Nanobody substitutions against the toxin RelE

The target is the addiction module toxin RelE: MQVIFDDRGCKSFFKKYNRQKKIIKDLIEKAIVKEVTTGMTKIKLASRKRIKGQKIYEFRLNLGTIGSARIAFSVFKDQATIYFISKDIEKASFSKAFEKILR

The starting nanobody, numbered sequentially along its chain, is: QVQLVETGGGLVQPGGSLKLSCAASGSVSGIYYMGWYRQAPGKQRELVATMTSSGTAFSEDSVKGRFTISRDNAKNTVYLQMNSLKPEDTAVYYCNAVATGRGVIAYWGQGTQVTVSS

Predicted starting complex, target first:
């Protein structure tokens, strides 16, 4: 699976965590493969909006020594696009921040 | 709709081998992931291995080096070669296929029993 970070929602996070980007990408890929192979039935939508016709999902994941984070993403074929990543693991505030990026 | 039919399960001694097969039929054009989950008694179903239509494989660490996943895309079939089998590999093995086109839809087989016992 190819993991792509959208700059609008991910650039700020990677300014702080640039040195760990490769391991973060690997951890995200592994987590998304498990969610994709179960049909996304255990995670929720990040927004009612779609991007390029695709649903946008969100969930909390463990990034190892960095701690927990939350992501908003979509999947099409073998590609996962990460639209937003944040250390703010509270769903309500995460969703509010993501909606500002979508505007 | 997608139907999945597993074959190849059975009883085997520790250190032995089995090869699982799963053929997909029906509306198969959107399937991009095919693979295997397993569920041991009293445990949650867990990913064993999965493979994309482009040939990229993911396996759980506990089976790396012992299990090999492969696909024949022309036959819409996925295989799991299981070598050096251990009693802890005893489980029902479920075929899994996932469409990732316009949405994400997972399909499941009925499962095949693998029992590793001396």
């Amino acid at each position: 699976m190819q993991v792509i970070f959208d700059d609008r929602g991910c650039k700020s996070f990677f300014k702080k965590y640039n040195r760990q980007k490769k391991i973060i990408k690997d951890l995200i890929e592994k987590a998304i493969v498990k969610e994709v192979t179960t049909g996304m039935t255990k995670i929720k939508l990040a927004s009612r909006k779609r991007i390029k016709g695709q649903k946008i999902y969100e969930f909390r994941l463990n990034l190892g020594t960095i701690g927990s984070a939350r992501i908003a993403f979509s999947v099409f074929k073998d590609q996962a696009t990460i639209y937003f990543i944040s250390k703010d693991i509270e769903k309500a505030s995460f969703s509010k921040a993501f909606e500002k990026i979508l505007r | 709709q997608v139907q999945l039919v597993e074959t190849g399960g059975g009883l085997v001694q520790p250190g032995g081998s089995l090869k699982l097969s799963c053929a997909a039929s029906g509306s198969v054009s959107g399937i991009y992931y095919m693979g295997w989950y397993r569920q041991a008694p009293g445990k949650q179903r867990e990913l064993v291995a999965t493979m994309t239509s482009s040939g990229t494989a993911f396996s759980e660490d506990s089976v790396k080096g012992r299990f090999t996943i492969s696909r024949d895309n022309a036959k819409n079939t996925v295989y799991l070669q299981m070598n050096s089998l251990k009693p802890e590999d005893t489980a029902v093995y479920y075929c899994n296929a996932v469409a990732t086109g316009r949405g994400v839809i997972a399909y499941w087989g009925q499962g095949t029993q693998v029992t590793v016992s001396s």

Nothing here is measured at the bench, and every structure and outcome is a computed prediction.

Mutant 1. What happens when the binder's Phe58, in CDR2, changes to Tyr? Result: the mutant is a better predicted binder. Phe58 rests against the target's Met1, Glu29 and Val33. Tyrosine keeps a ring against Glu29 and Val33 and adds hydrogen bonds to Glu29 and the backbone of Met1. Its hydroxyl probably gives these polar groups the partner that phenylalanine cannot offer. This mutant becomes the parent sequence.

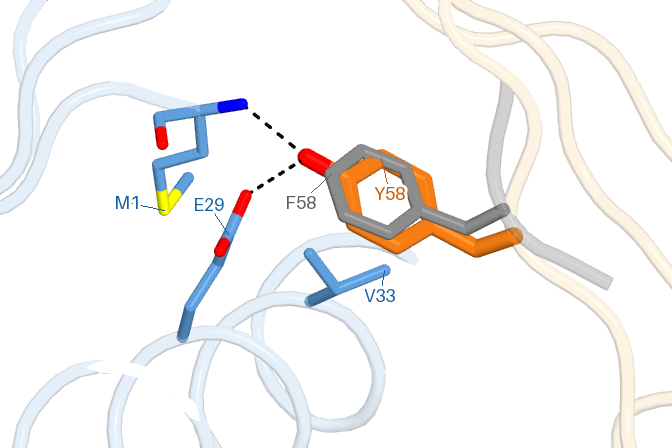
Phe58 to Tyr beside Met1, Glu29 and Val33, with the old side chain gray, the new one orange and target residues blue. Dashes in these pictures mark polar contacts in a single prediction; the text counts only contacts that most of the models share.

Mutant 2. What does Asn96 to Tyr do at the base of CDR3? Result: it is predicted to impair binding severely. Asn96 forms a hydrogen bond with the backbone of the target's Thr37. The mutant has no reliable modelled placement, so its contacts are unknown, but a long ring may be unable to fit where the short amide reaches the backbone. Asn96 stays.

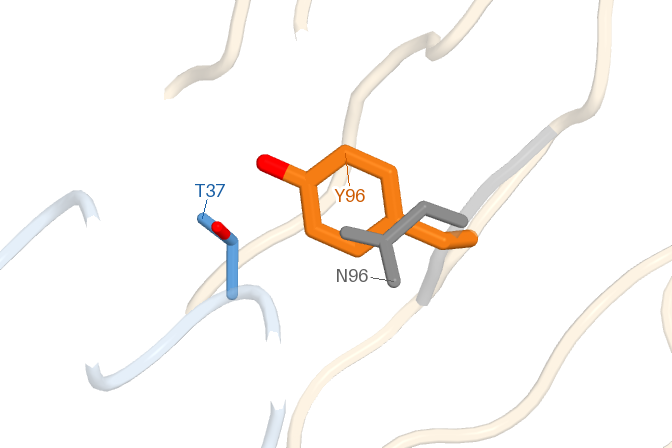
Asn96 to Tyr, with the target's Thr37.

Mutant 3. How does Ala106 to His, also in CDR3, fare? Result: this is a far poorer predicted binder. The methyl group of Ala106 lies against the target's Thr38, and with histidine the model finds no convincing complex. The likely inference is that this spot has little room for a larger, polar ring. The parent sequence keeps alanine.

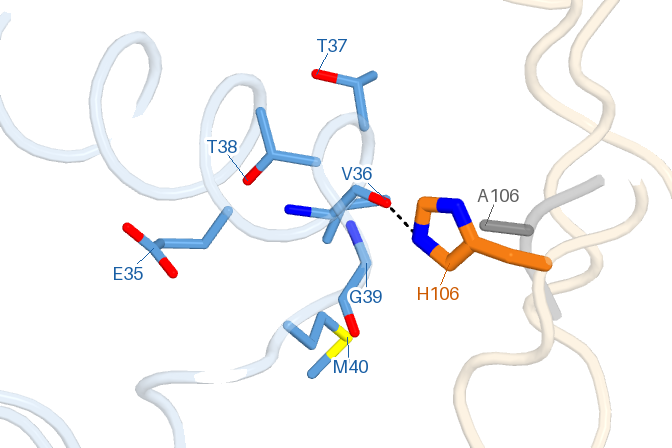
Ala106 to His, with the target's stretch from Glu35 to Met40.

Mutant 4. What follows from Thr100 to Leu in CDR3? Result: the substitution is predicted to impair binding greatly, and it is dropped. Thr100 touches the target's Lys77 and hydrogen bonds to its backbone, partly through its own main chain. The leucine mutant cannot be placed with any certainty. Leucine lacks a hydroxyl and is bulkier, and either difference could disrupt this close approach of the chains.

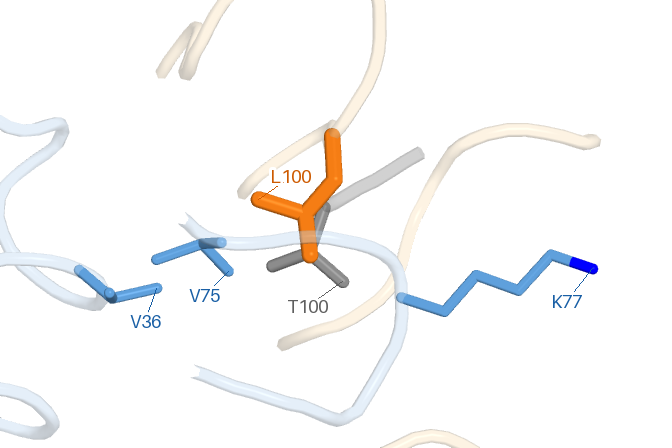
Thr100 to Leu, with the target's Val36, Val75 and Lys77.

Mutant 5. Does Gly101 to Tyr, one step along CDR3, make a difference? Result: predicted binding is essentially unchanged. Gly101 only grazes the target's Gln54 and Phe76. Tyrosine brushes these and Lys77, while the binder's Tyr33 picks up a contact with the target's Met1. The position seems to lie at the rim, where a ring fits but buries little. Glycine is retained.

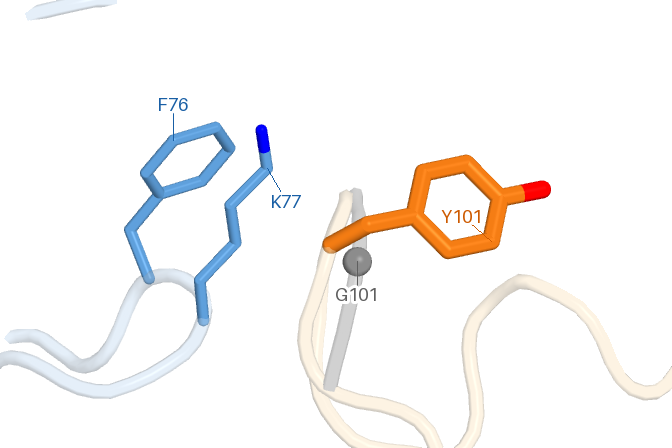
Gly101 to Tyr, with the target's Phe76 and Lys77.

Mutant 6. Back in CDR2, what is the effect of Tyr58 to Leu? Result: the mutant is a poorer predicted binder. Leucine still meets the target's Val33 and now touches Lys30, but the hydrogen bonds to Met1 and Glu29 are gone. Nonpolar contact apparently does not make up for them in this parent sequence, so tyrosine remains.

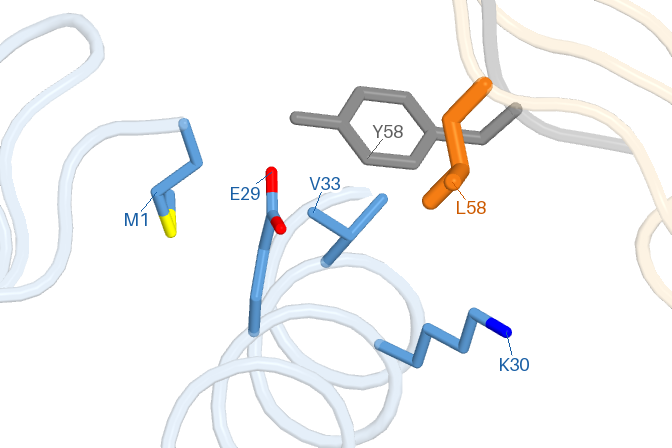
Tyr58 to Leu, with the target's Met1, Glu29, Lys30 and Val33.

Mutant 7. How does the binder respond to Thr50 to Asn in CDR2? Result: this is predicted to impair binding sharply. Thr50 sits against the target's Thr37, whereas the asparagine mutant yields no trustworthy arrangement of the proteins. Trading a compact, branched side chain for a more polar amide may spoil a snug fit. Thr50 is kept.

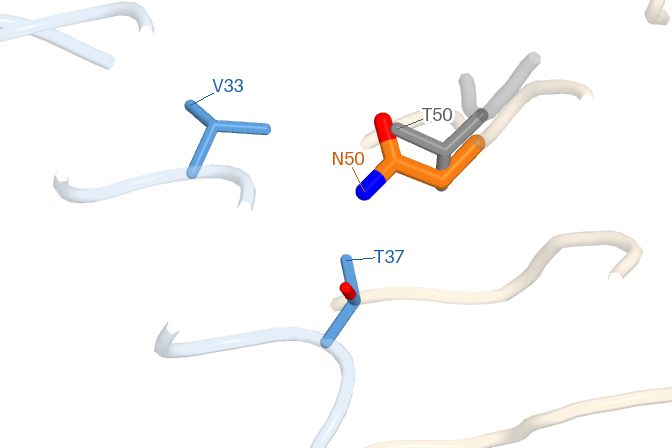
Thr50 to Asn, with the target's Val33 and Thr37.

Mutant 8. What comes of Val104 to Leu in CDR3? Result: the mutant is a much poorer predicted binder and is set aside. Val104 nestles against a largely nonpolar patch formed by the target's Val36, Gly39 and Met40. With leucine, the modelled complex is too uncertain to interpret. Both residues are hydrophobic, so shape may matter, though the contacts do not explain so large a loss.

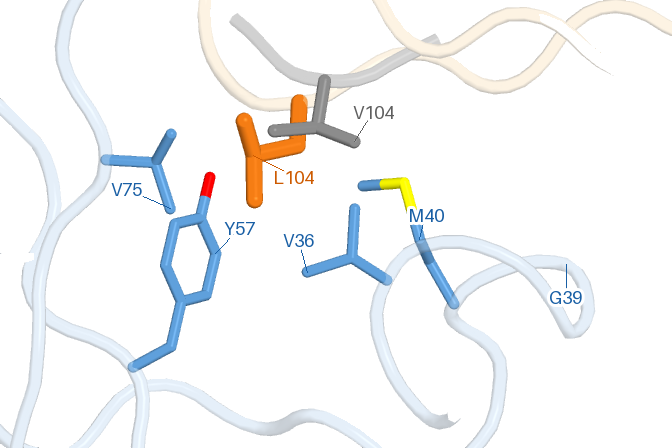
Val104 to Leu, with the target's Val36, Gly39, Met40, Tyr57 and Val75.

Mutant 9. Does Arg102 to Gln in CDR3 matter? Result: it is about as good a predicted binder as the parent sequence. Arginine merely skims the target's Gln54, and glutamine makes no lasting contact at all. The positive charge appears to contribute little here. With nothing gained, Arg102 stays.

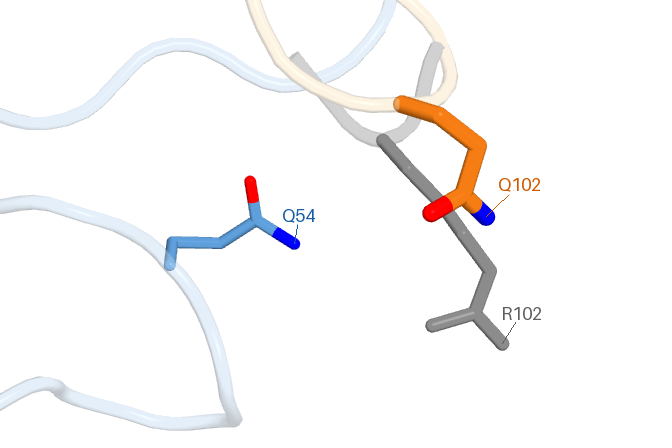
Arg102 to Gln, with the target's Gln54.

Mutant 10. What about Tyr58 to Met in CDR2? Result: it is predicted to impair binding. Like leucine, methionine lies against the target's Lys30 and Val33 and gives up the hydrogen bonds to Met1 and Glu29. Elsewhere the binder's Tyr33 gains contact with Met1, and its Trp108 with the target's Thr38, but these evidently do not compensate. The parent sequence stands.

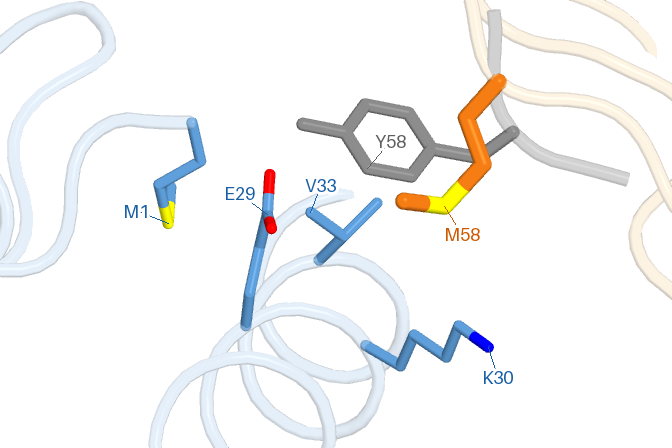
Tyr58 to Met, with the target's Met1, Glu29, Lys30 and Val33.

Mutant 11. Where does Val104 to Ile in CDR3 lead? Result: there is no appreciable change in predicted binding. Isoleucine keeps the target's Gly39 and Met40 as neighbours and exchanges Val36 for Val75, which looks like an even trade. It has the same mass as leucine, so size alone cannot account for mutant 8. Valine is carried forward.

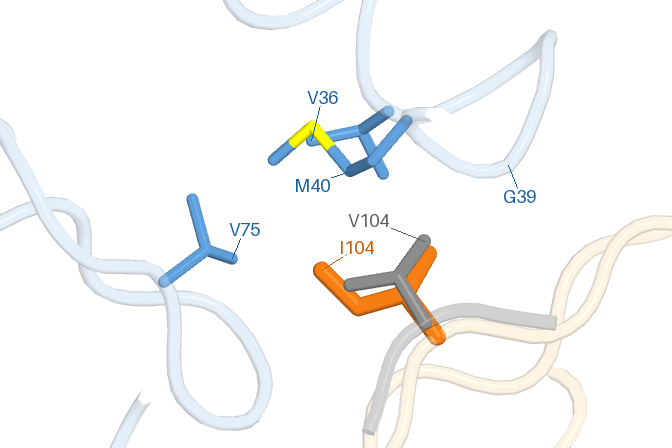
Val104 to Ile, with the target's Val36, Gly39, Met40 and Val75.

Mutant 12. What does Val98 to Gly do in CDR3? Result: the mutant is a poorer predicted binder. Val98 presses against the target's Val36 and Thr37. Glycine holds no persistent contact, and the nanobody docks in a different way. This suggests that the valine helps set the binder's orientation, although a more flexible loop could also contribute. Val98 remains.

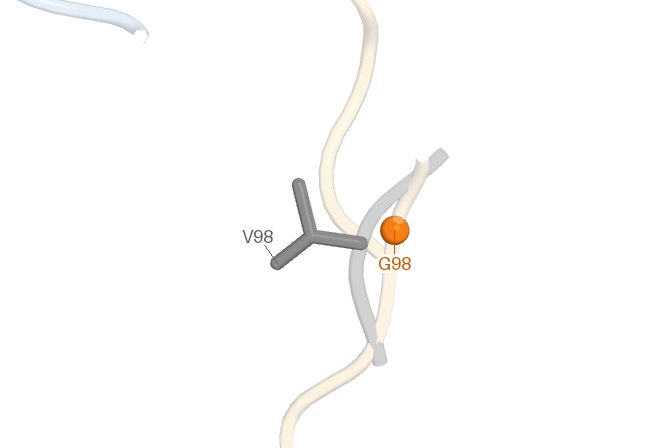
Val98 to Gly, with the old binder superimposed on the new pose and no target residue near enough to draw.

Mutant 13. What is the outcome of Gly101 to Asn in CDR3? Result: the substitution is predicted to improve binding. Glycine lightly touches the target's Gln54 and Phe76, and asparagine only just reaches Phe76, so the contacts do not explain the gain. An effect on loop shape is possible, but tyrosine brought no such benefit, so simply replacing glycine is not enough. Asn101 joins Tyr58 in the parent sequence.

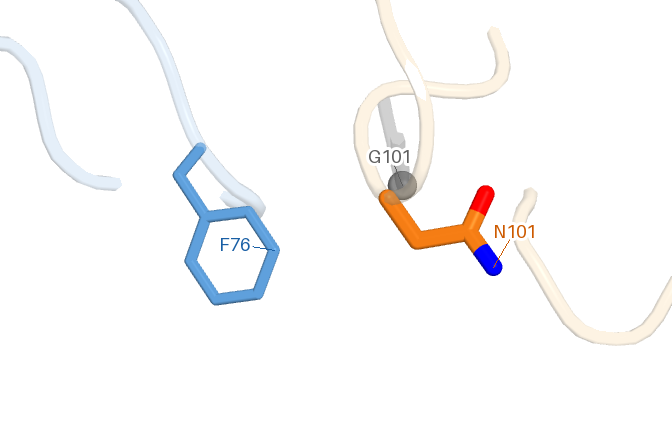
Gly101 to Asn, with the target's Phe76.

Mutant 14. How does Tyr58 to Asn in CDR2 turn out? Result: it is a far poorer predicted binder. Tyrosine's contacts with the target's Met1, Glu29 and Val33 all disappear, and asparagine makes no stable ones. The binder's Thr50 also loses the target's Thr37, although its Tyr33 gains Met1. Asparagine can form hydrogen bonds, but it is probably too short to reach these partners and too polar to cover Val33. Tyr58 is kept.

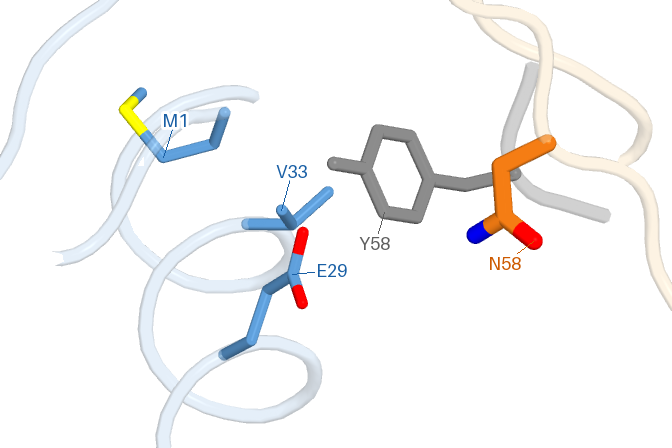
Tyr58 to Asn, with the target's Met1, Glu29 and Val33.

Mutant 15. What happens with Tyr33 to Phe in CDR1? Result: this mutant is a better predicted binder. Tyrosine leans on the target's Val36, while phenylalanine engages Met1 and Val33 as well. These neighbours have nonpolar side chains, and without a hydroxyl the ring can presumably settle more fully among them. Phe33 enters the parent sequence.

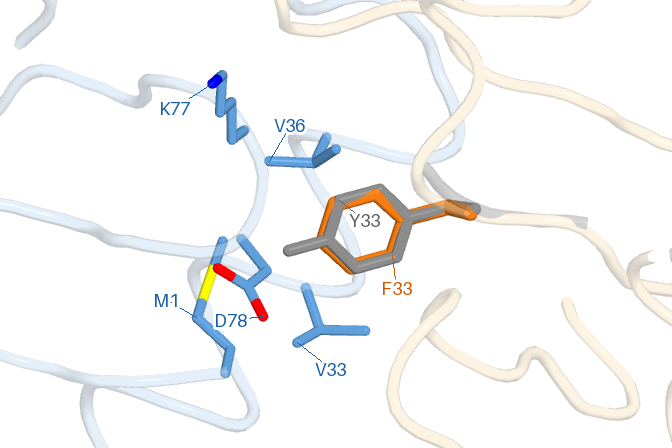
Tyr33 to Phe, with the target's Met1, Val33, Val36, Lys77 and Asp78.

Mutant 16. What is the effect of Val104 to Phe in CDR3? Result: predicted binding stays about level, and valine is retained. The ring keeps valine's current contacts with the target's Val36, Gly39, Met40 and Val75, and adds Tyr57. The binder's Tyr32 and Thr52 gain hydrogen bonds to the target's Asp78. However, its Tyr58 loses the hydrogen bonds to Met1 and Glu29, and its Glu60 loses a salt bridge to the target's Lys34. Gains and losses seem to cancel.

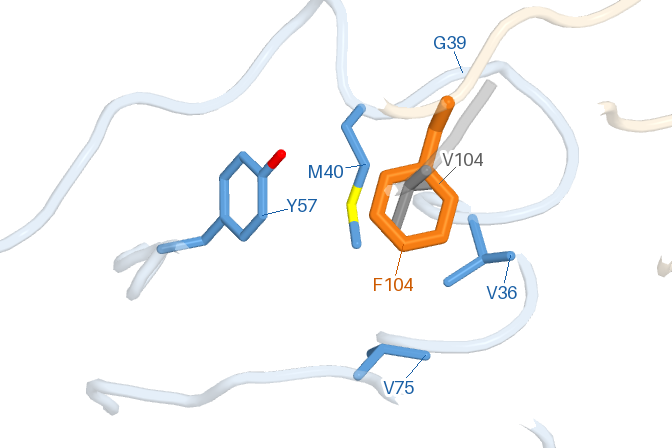
Val104 to Phe, with the target's Val36, Gly39, Met40, Tyr57 and Val75.

Mutant 17. What does Tyr58 to Met do now that the parent sequence carries Phe33 and Asn101? Result: it is predicted to leave binding much the same. Methionine again forfeits the hydrogen bonds, but touches the target's Glu29 as well as Lys30 and Val33. The binder's Phe33 and Thr52 gain contact with the target's Asp78, and its Tyr37 with Thr38. These may offset the loss, and the contrast with mutant 10 suggests that a substitution's cost depends on the surrounding sequence. Tyrosine stays.

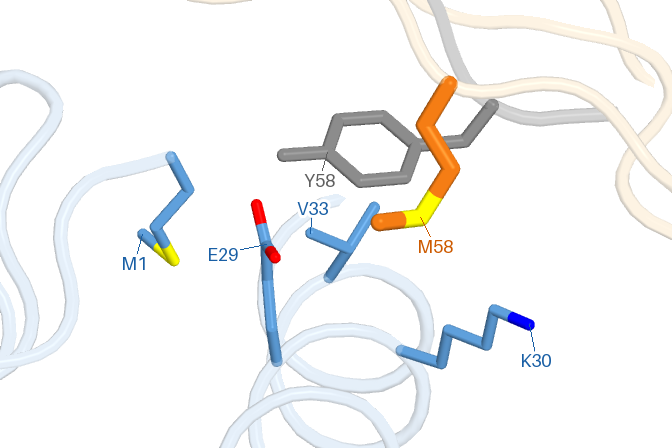
Tyr58 to Met in the binder carrying Phe33 and Asn101, with the target's Met1, Glu29, Lys30 and Val33.

Mutant 18. What follows from Phe33 to Ser in CDR1? Result: it is predicted to impair binding heavily and is discarded. Serine touches the target's Thr37 in place of Met1, Val33 and Val36. The interface rearranges: the binder's Tyr32 meets the target's Val36 and Thr37, and its Val98 meets Gly39. Meanwhile its Tyr37 loses Thr37, hydrogen bond included, and its Tyr58 loses the bond to Met1. The ring seems both to cover the nonpolar patch and to hold neighbouring contacts in register.

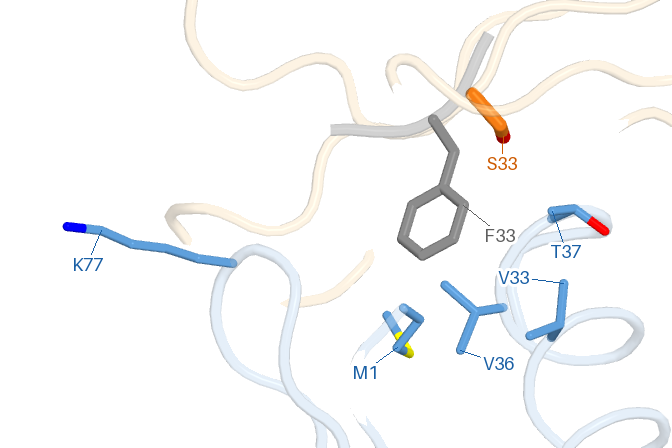
Phe33 to Ser, with the target's Met1, Val33, Val36, Thr37 and Lys77.

Mutant 19. How does Ala106 to Gly in CDR3 fare? Result: the mutant is a poorer predicted binder, so alanine remains. In this parent sequence Ala106 lightly brushes the target's Thr37, Thr38 and Gly39. Glycine grazes only Gly39, and the binder's Val104 loses contact with the target's Val36. Taken with the histidine mutant, this suggests that a methyl group steadies the loop without crowding the target.

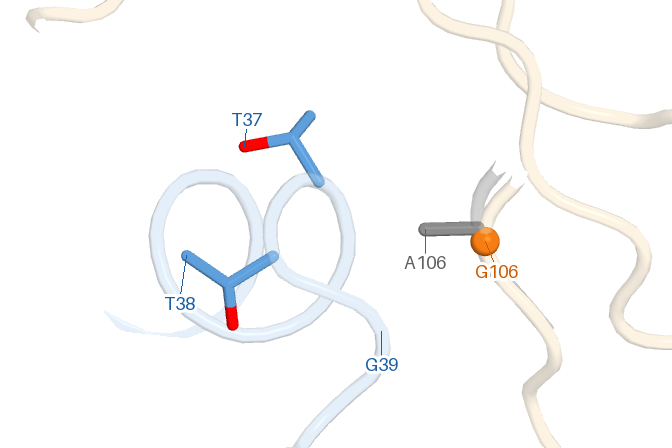
Ala106 to Gly, with the target's Thr37, Thr38 and Gly39.

The best design combines Tyr33 to Phe, Phe58 to Tyr and Gly101 to Asn. It is a far better predicted binder than the starting nanobody, and its interface is modelled with confidence. Its sequence is: QVQLVETGGGLVQPGGSLKLSCAASGSVSGIYFMGWYRQAPGKQRELVATMTSSGTAYSEDSVKGRFTISRDNAKNTVYLQMNSLKPEDTAVYYCNAVATNRGVIAYWGQGTQVTVSS

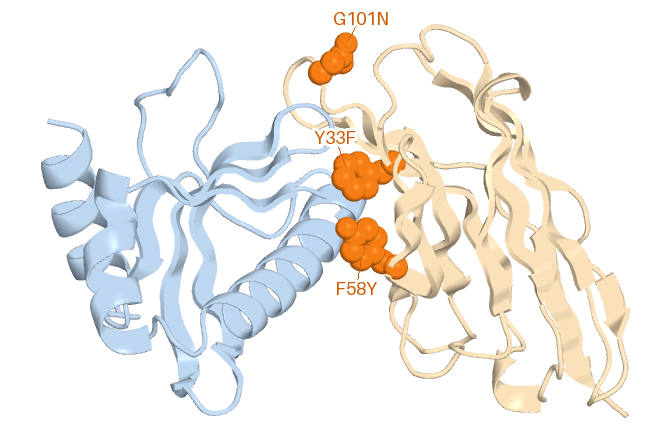
The final complex, with the target pale blue, the binder pale orange and the side chains that differ from the start as orange spheres.

What, then, does RelE want from a binder? The predictions favor nonpolar cover for the target's Met1, Val33 and Val36 and the patch around Gly39, Met40 and Val75. The binder supplies it with a phenyl ring at 33 and valines at 98 and 104, with isoleucine or phenylalanine tolerated at 104. At binder position 58 they favor tyrosine, which covers Val33 while hydrogen bonding to Glu29 and the Met1 backbone, though methionine matches it in one background.

Around the target's Thr37 and Thr38, the predictions favor compact residues: the binder's Thr50, Asn96 and Ala106. Its Thr100 secures the backbone of the target's Lys77, and asparagine is preferred at 101 for reasons the contacts do not reveal. The binder's framework adds a hydrogen bond from Tyr37 to Thr37 and a salt bridge from Glu60 to Lys34, and places Lys64 near the like charge of the target's Lys30, but none of these positions is tested.

The predictions argue against bulky rings at binder positions 96 and 106, leucine at 58, 100 or 104, asparagine at 50 or 58, serine at 33, and glycine at 98 or 106.